Fitting a minibinder to a YCII-related domain

A phenylalanine on a strand of the target, a YCII-related domain-containing protein, offers a binder both an aromatic ring to pack against and a backbone to hydrogen-bond with. The site around it includes small helical residues, glutamates and a loop proline.

The target sequence is: MTSEEHIEGLEGWFQPWNEHDLAARPLLKIGGTYTIYTGRLTEGEVATLGRLLLGLPGARPGSMGFFSDSSGDPCLEASFEPSGITIEGQASSEQWTAWDIAFRTAVEKAKLPRFPA

The starting design, a helical minibinder of 72 residues, is: SVKLDDRTERVLRAFYRVMEGFELAKGISEDEFIEIAEEVKEEALENGEEFEDPMELLSAVKARIRRMKREQ

Here is the predicted structure of the unmutated complex.
């Protein structure tokens, strides 16, 4: 991916709930919303979103969880909400970066509706 | 006996299928999920409330299911 550092249209649409949580190391505390206009999704767009979620780093079959901690529980969990797609949990910087970039890229390619920035 | 319109039902079924195997939906069939959605819509209408879109209804359905699981 030669243009990873500049992905058109993705800037500013992830809204972390708490900026302080992103200072933790070696695990980041993740909590935030991607402002995908979930209230406007059609049946086909919901199905597309389901398929793209299964293709993301660490995807766990049949769930909206990603990666596994030492207990076997998901490190990150996504959820459909009126505000968009939420993501919450704890992950390494490497896991989070890979997931965030992959998700943003997939949503842009699928042209899913987003709230205006 | 409140029923969902066809488009809302299809969208909610699509959300259920994405959530299949998700802990929240465990033990609840797709048809039972729709029945719960119809009950939630009926209760809202009895209180003079309507849902703006299928996602607002889904949010309320998820809350109902969480309560059901806490109680048994």
């Amino acid at each position: 991916m030669t243009s990873e550092e500049h992905i058109e249209g993705l800037e500013g649409w992830f809204q972390p709930w708490n900026e302080h949580d992103l200072a933790a190391r070696p695990l980041l505390k993740i909590g935030g919303t991607y402002t995908i206009y979930t209230g406007r999704l059609t049946e086909g767009e919901v199905a597309t979103l389901g398929r793209l979620l299964l293709g993301l780093p660490g995807a766990r079959p049949g769930s909206m969880g990603f990666f596994s901690d030492s207990s076997g529980d998901p490190c990150l969990e996504a959820s459909f909400e009126p505000s968009g797609i939420t993501i919450e949990g704890q992950a390494s910087s490497e896991q989070w970066t890979a997931w965030d970039i992959a998700f943003r890229t997939a949503v842009e390619k699928a042209k899913l509706p987003r709230f205006p920035a | 006996s409140v029923k969902l319109d066809d488009r809302t039902e299809r969208v909610l079924r699509a959300f259920y299928r994405v959530m299949e195997g998700f802990e929240l939906a465990k033990g609840i069939s797709e048809d039972e999920f729709i029945e719960i959605a119809e009950e939630v819509k009926e209760e809202a209408l009895e209180n003079g409330e309507e849902f703006e879109d299928p996602m607002e209804l889904l949010s309320a359905v998820k809350a109902r299911i969480r309560r059901m699981k806490r109680e048994q």

All structures and binding outcomes described here come from computation, and none has been measured.

At the start, the binder's first helix lays Val11, Ala14, Phe15 and Val18 across target Glu43, Val46, Gly50 and Phe80, while its Arg10 forms a salt bridge with Glu43. Its third helix meets target Thr38 and the stretch from Ser79 to Pro82. Each step alters the baseline, meaning the best design so far, and is judged against it.

The first step is Glu56→Ile, in the binder's third helix, where the glutamate rests against target Pro82. Predicted binding is much weaker, and the model cannot place the variant with confidence. Isoleucine might seem a natural partner for a proline ring, but its β-branched shape may suit this helical position poorly, or the lost charge may matter.

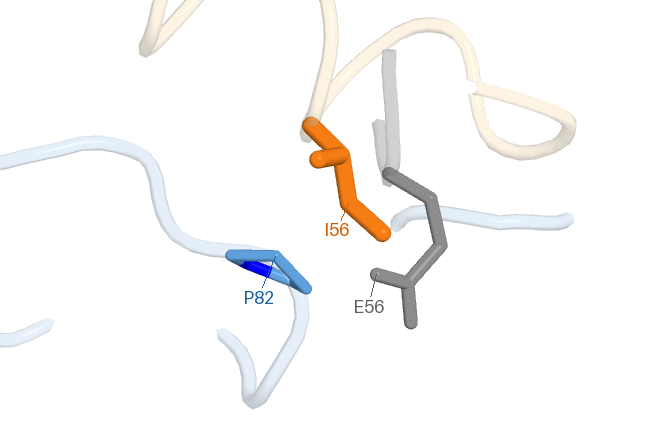
Glu56→Ile beside target Pro82, with the old side chain in gray, the new one in orange and the target in blue. In every panel, a dashed line is a polar contact in that particular model; the text follows the consensus of the predictions, so the two can differ.

Val18→Leu lengthens a first-helix side chain that touches target Gly50 and Phe80. The variant is predicted to bind worse. Leucine keeps both partners, and binder Phe22 gains a contact with target Ser63, so the contacts alone do not explain the loss. Perhaps valine better fits the close approach that a glycine allows.

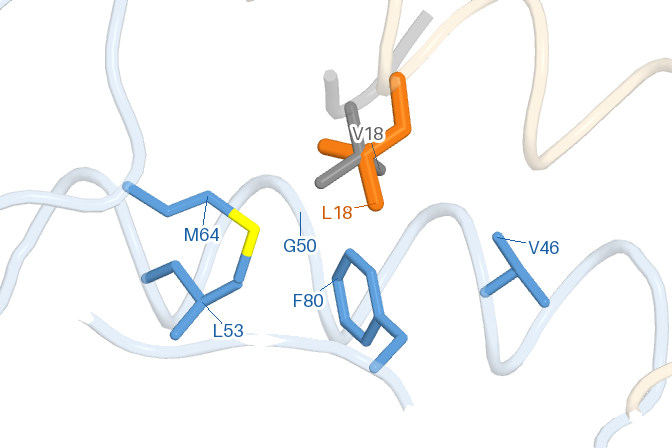
Val18→Leu among target Val46, Gly50, Leu53, Met64 and Phe80.

Met55→Ala shortens a third-helix residue that reaches target Thr38, Phe80, Glu81 and Pro82. Predicted binding is stronger, and this design becomes the baseline. Alanine retains only Thr38, while binder Val11 now meets target Thr42. Removing the methionine may let the helices settle more comfortably, despite the contacts given up.

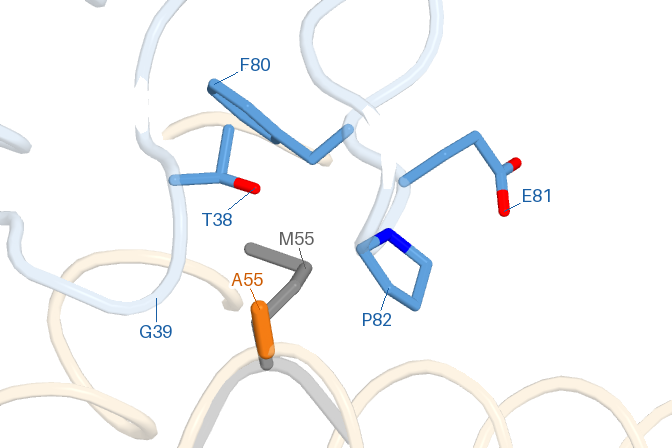
Met55→Ala with target Thr38, Gly39, Phe80, Glu81 and Pro82.

The next step combines Arg10→Lys and Phe15→Leu in the first helix. The arginine pairs with target Glu43, and the phenylalanine lies against target Val46 and Phe80. The result is a poorer predicted binder. Lysine still touches Glu43 but makes no salt bridge, and leucine meets the same partners with a smaller surface. Either difference could be responsible.

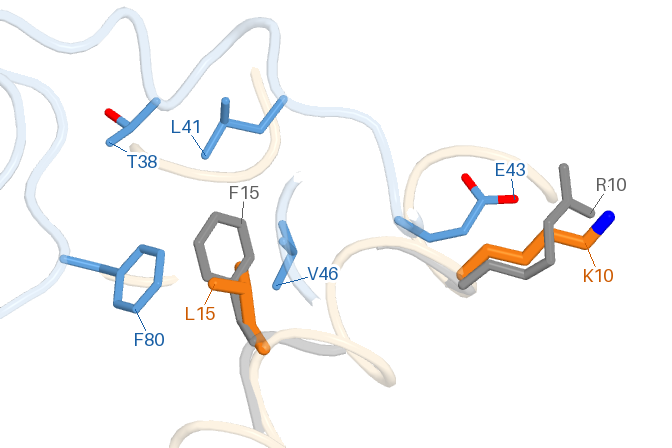
Arg10→Lys and Phe15→Leu near target Glu43, Val46 and Phe80.

Val11→Phe and Lys62→Met are made together. The valine touches target Thr42, while the lysine, in the third helix, hydrogen-bonds to target Ser79 and the Phe80 backbone and forms a salt bridge with Glu81. By the model, this variant is far less likely to bind, and no reliable complex emerges. Methionine cannot replace the lysine's polar bonds, and the new ring may crowd the first helix, but the effects cannot be separated.

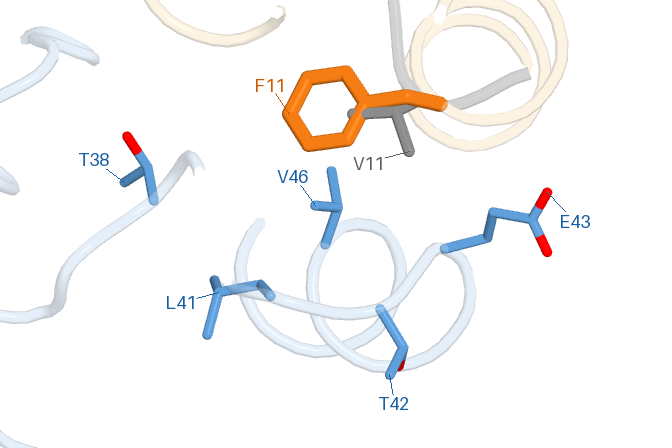
Val11→Phe with target Thr38, Leu41, Thr42, Glu43 and Val46.

Phe22→Gln and Asp53→Asn both fall in binder loops. In the baseline, the phenylalanine only grazes target Gly62, and the aspartate sits against target Gly39. The pair is predicted to be beneficial, and both changes are carried forward. Glutamine reaches target Met64, and asparagine stays on Gly39. Replacing an underused hydrophobic ring may help, as may removing a negative charge near an acidic site.

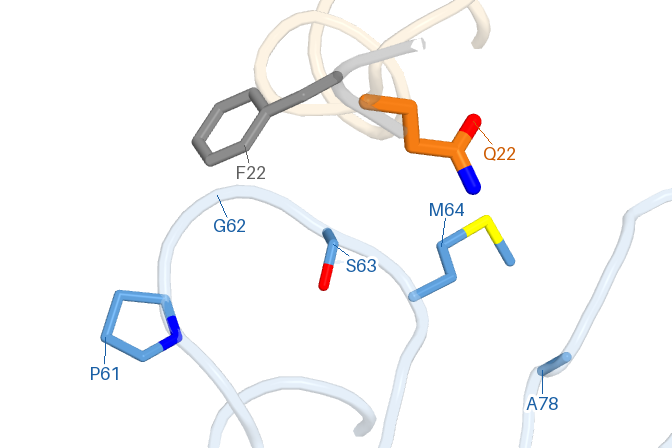
Phe22→Gln near target Gly62, Ser63 and Met64.

Leu58→Glu alters a third-helix residue at the fringe of target Phe80. Predicted binding is much weaker. The glutamate makes equally little contact, and binder Met19, which touches Phe80 in the baseline, no longer does. The leucine probably supports the hydrophobic packing around that ring, where a charge would be costly to bury.

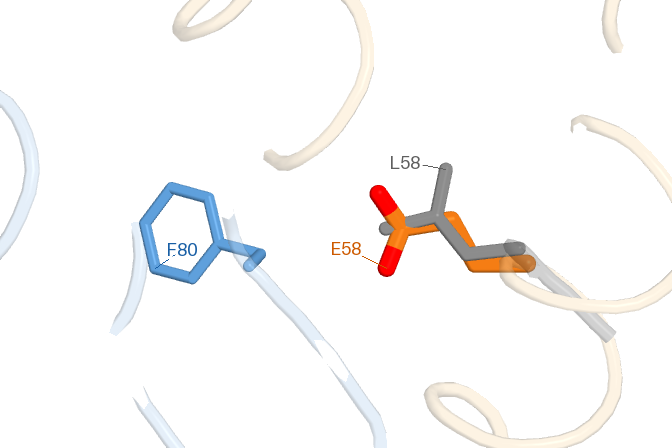
Leu58→Glu beside target Phe80.

Val18→Ile is paired with Lys62→Ile. The valine now touches target Gly50, Met64 and Phe80, and the lysine holds its polar links to Ser79, Phe80 and Glu81. The variant is predicted to bind far worse, and its position on the target is uncertain. Both steps that remove Lys62 fare badly, which suggests that its amino group matters, although neither changes it alone.

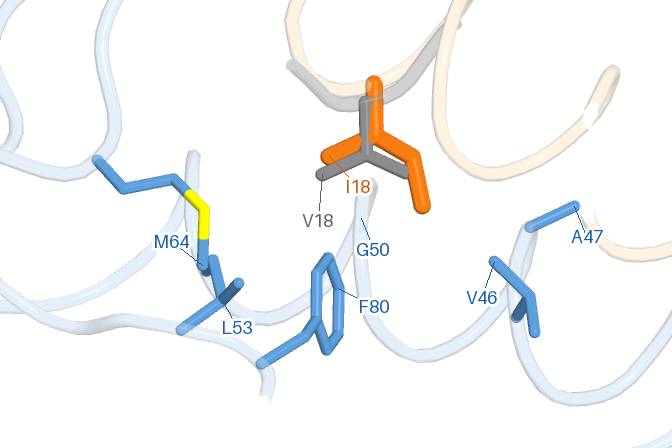
Val18→Ile, laid onto the earlier design's pose, near target Gly50, Met64 and Phe80.

Ala55→Leu enlarges the third-helix residue that rests on target Thr38. The change is predicted to be strongly deleterious, leaving no dependable pose to inspect. Since the unbranched methionine can be accommodated here, leucine's forked end may be the obstacle.

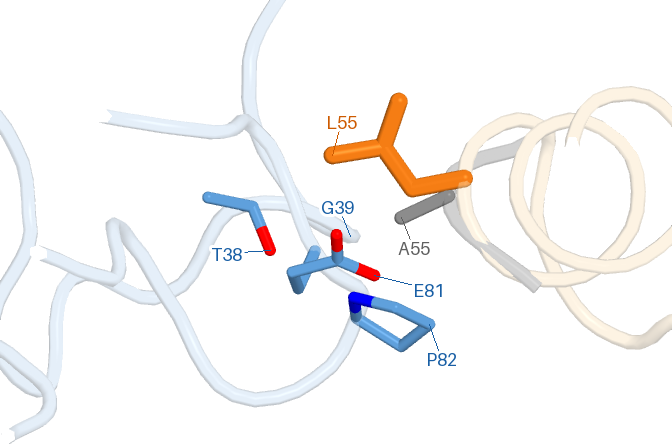
Ala55→Leu with target Thr38, Gly39, Glu81 and Pro82.

Another step joins Val11→Gln to Gly21→Glu. The valine lies against target Thr42 and Glu43, and the loop glycine brushes target Gly62 and Ser63. This is a much poorer predicted binder, which the model fails to seat convincingly. Glutamine may be too long or polar for the valine's place, or the loop may need glycine's backbone freedom.

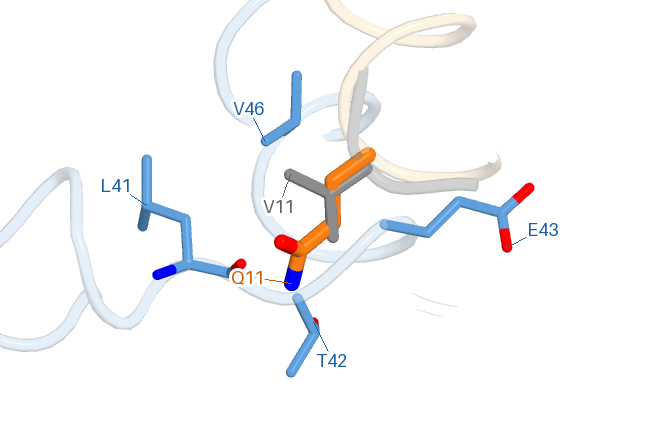
Val11→Gln, superimposed on the earlier design's pose, with target Leu41, Thr42, Glu43 and Val46.

Ala55→Gln puts a long polar side chain where alanine touches target Thr38. The change is predicted to be about neutral, so the baseline keeps alanine. Glutamine contacts target Thr38, Phe80, Glu81 and Pro82 and hydrogen-bonds to the Phe80 backbone. A flexible, unbranched chain apparently finds room, but the cost of ordering it and stripping away its water may cancel what it gains.

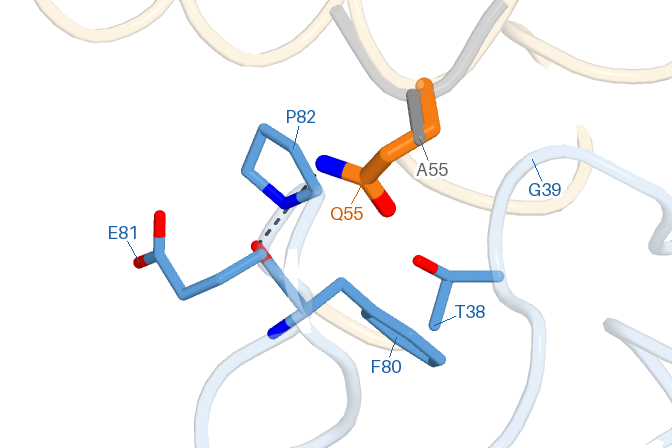
Ala55→Gln with target Thr38, Gly39, Phe80, Glu81 and Pro82.

Val11→Arg introduces a positive charge where the valine meets target Thr42 and Glu43. Binding is far less likely, by the model, and no trustworthy arrangement is found. The nearby glutamate does not rescue the arginine. Every longer replacement tried here belongs to a poor variant, suggesting a tight space, and this step isolates the position.

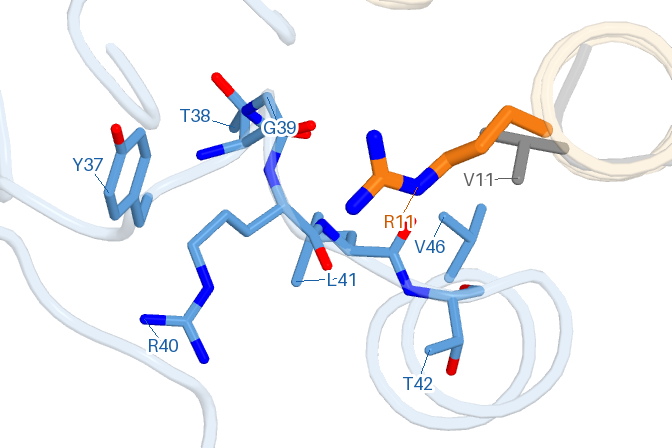
Val11→Arg, laid onto the earlier design's pose, near target Thr38, Leu41, Thr42 and Val46.

Ser59→Glu replaces a small third-helix residue that lies against target Pro82. The variant is predicted to bind much worse, with no well-defined complex. Glutamate may be too large for this close approach, or it may be repelled by target Glu81.

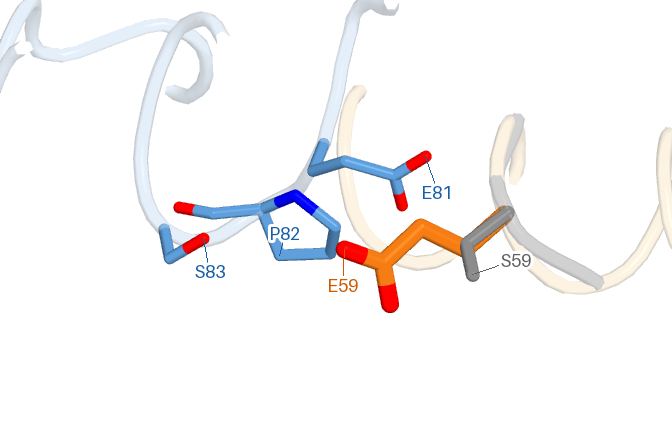
Ser59→Glu, superimposed on the earlier design's pose, with target Glu81, Pro82 and Ser83.

Gln22→Ser shortens the loop residue that touches target Met64. Predicted binding is stronger, and serine enters the baseline. It only skims target Gly62 and Ser63, and binder Met19 loses its contact with Phe80, so the gain is not explained by added packing. The progression from phenylalanine through glutamine to serine suggests that a small polar residue lets this loop sit more easily.

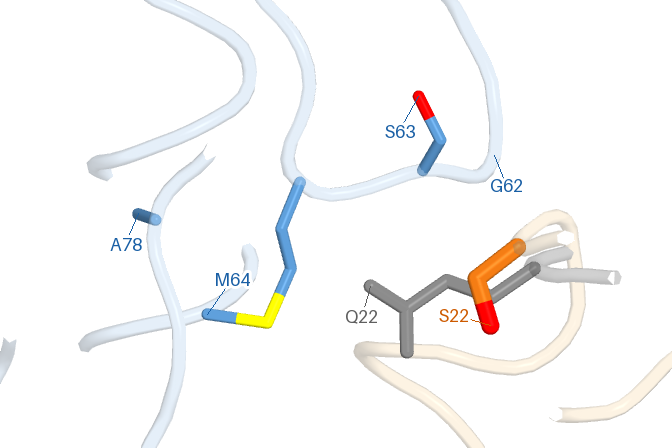
Gln22→Ser with target Gly62, Ser63, Met64 and Ala78.

Ala55→Phe places an aromatic ring at the contact with target Thr38. The variant is a far poorer predicted binder and cannot be positioned reliably. Like leucine, phenylalanine is wide near the backbone and probably cannot follow the path open to methionine or glutamine.

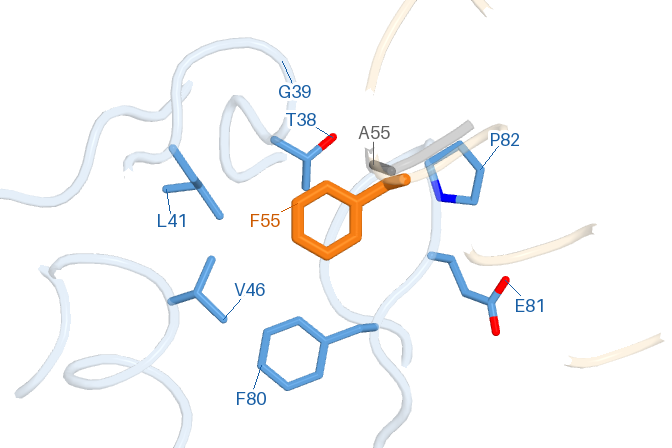
Ala55→Phe among target Thr38, Leu41, Val46, Phe80 and Pro82.

Glu20→Ser removes a charge from a binder loop residue in marginal contact with target Gly62. Predicted binding is essentially unchanged, and the glutamate stays. Serine is just as peripheral, which suggests that neither side chain contributes much.

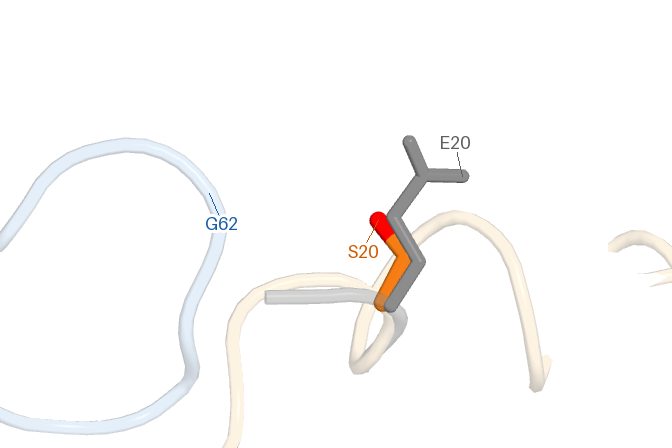
Glu20→Ser beside target Gly62.

The best design overall carries Phe22→Ser, Asp53→Asn and Met55→Ala. It is predicted to bind far better than the start, and its interface is modelled with confidence.

Its sequence is: SVKLDDRTERVLRAFYRVMEGSELAKGISEDEFIEIAEEVKEEALENGEEFENPAELLSAVKARIRRMKREQ

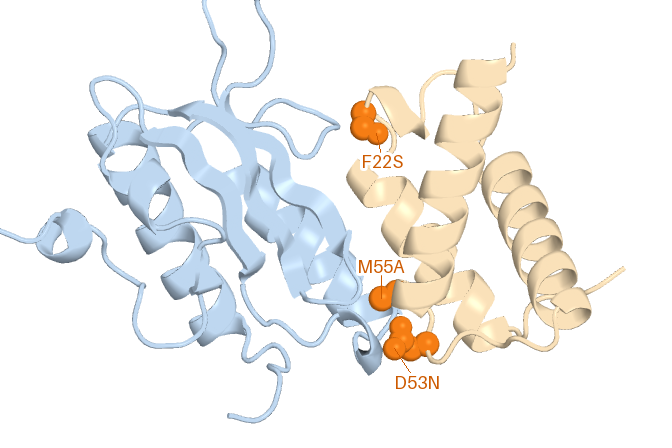
The final complex, with the target in pale blue, the binder in pale orange and the side chains that differ from the start as orange spheres.

Against this target, the predictions favor a closely fitted hydrophobic face on the binder's first helix: compact Val11, Ala14 and Val18 against the target surface from Thr42 to Gly50, and Phe15 against Val46 and Phe80, with Leu58 of the third helix probably in support. Positive charges flank this face, Arg10 pairing with target Glu43 and Lys62 engaging the strand from Ser79 to Glu81, although the evidence for these two and for Phe15 comes from combined changes. In the binder's loops, the predictions favor a small polar residue at position 22, beside Gly21, whose backbone hydrogen-bonds to target Gly62, and they accept Asn53 against target Gly39.

Along the third helix, the model prefers alanine or flexible glutamine at position 55, with Glu56 and Ser59 retained against target Pro82. It disfavors long side chains at binder position 11, leucine at 18, leucine or phenylalanine at 55, isoleucine at 56, and glutamate at 58 or 59. Overall, predicted binding here improves with side chains that fit easily, even when they touch less of the target.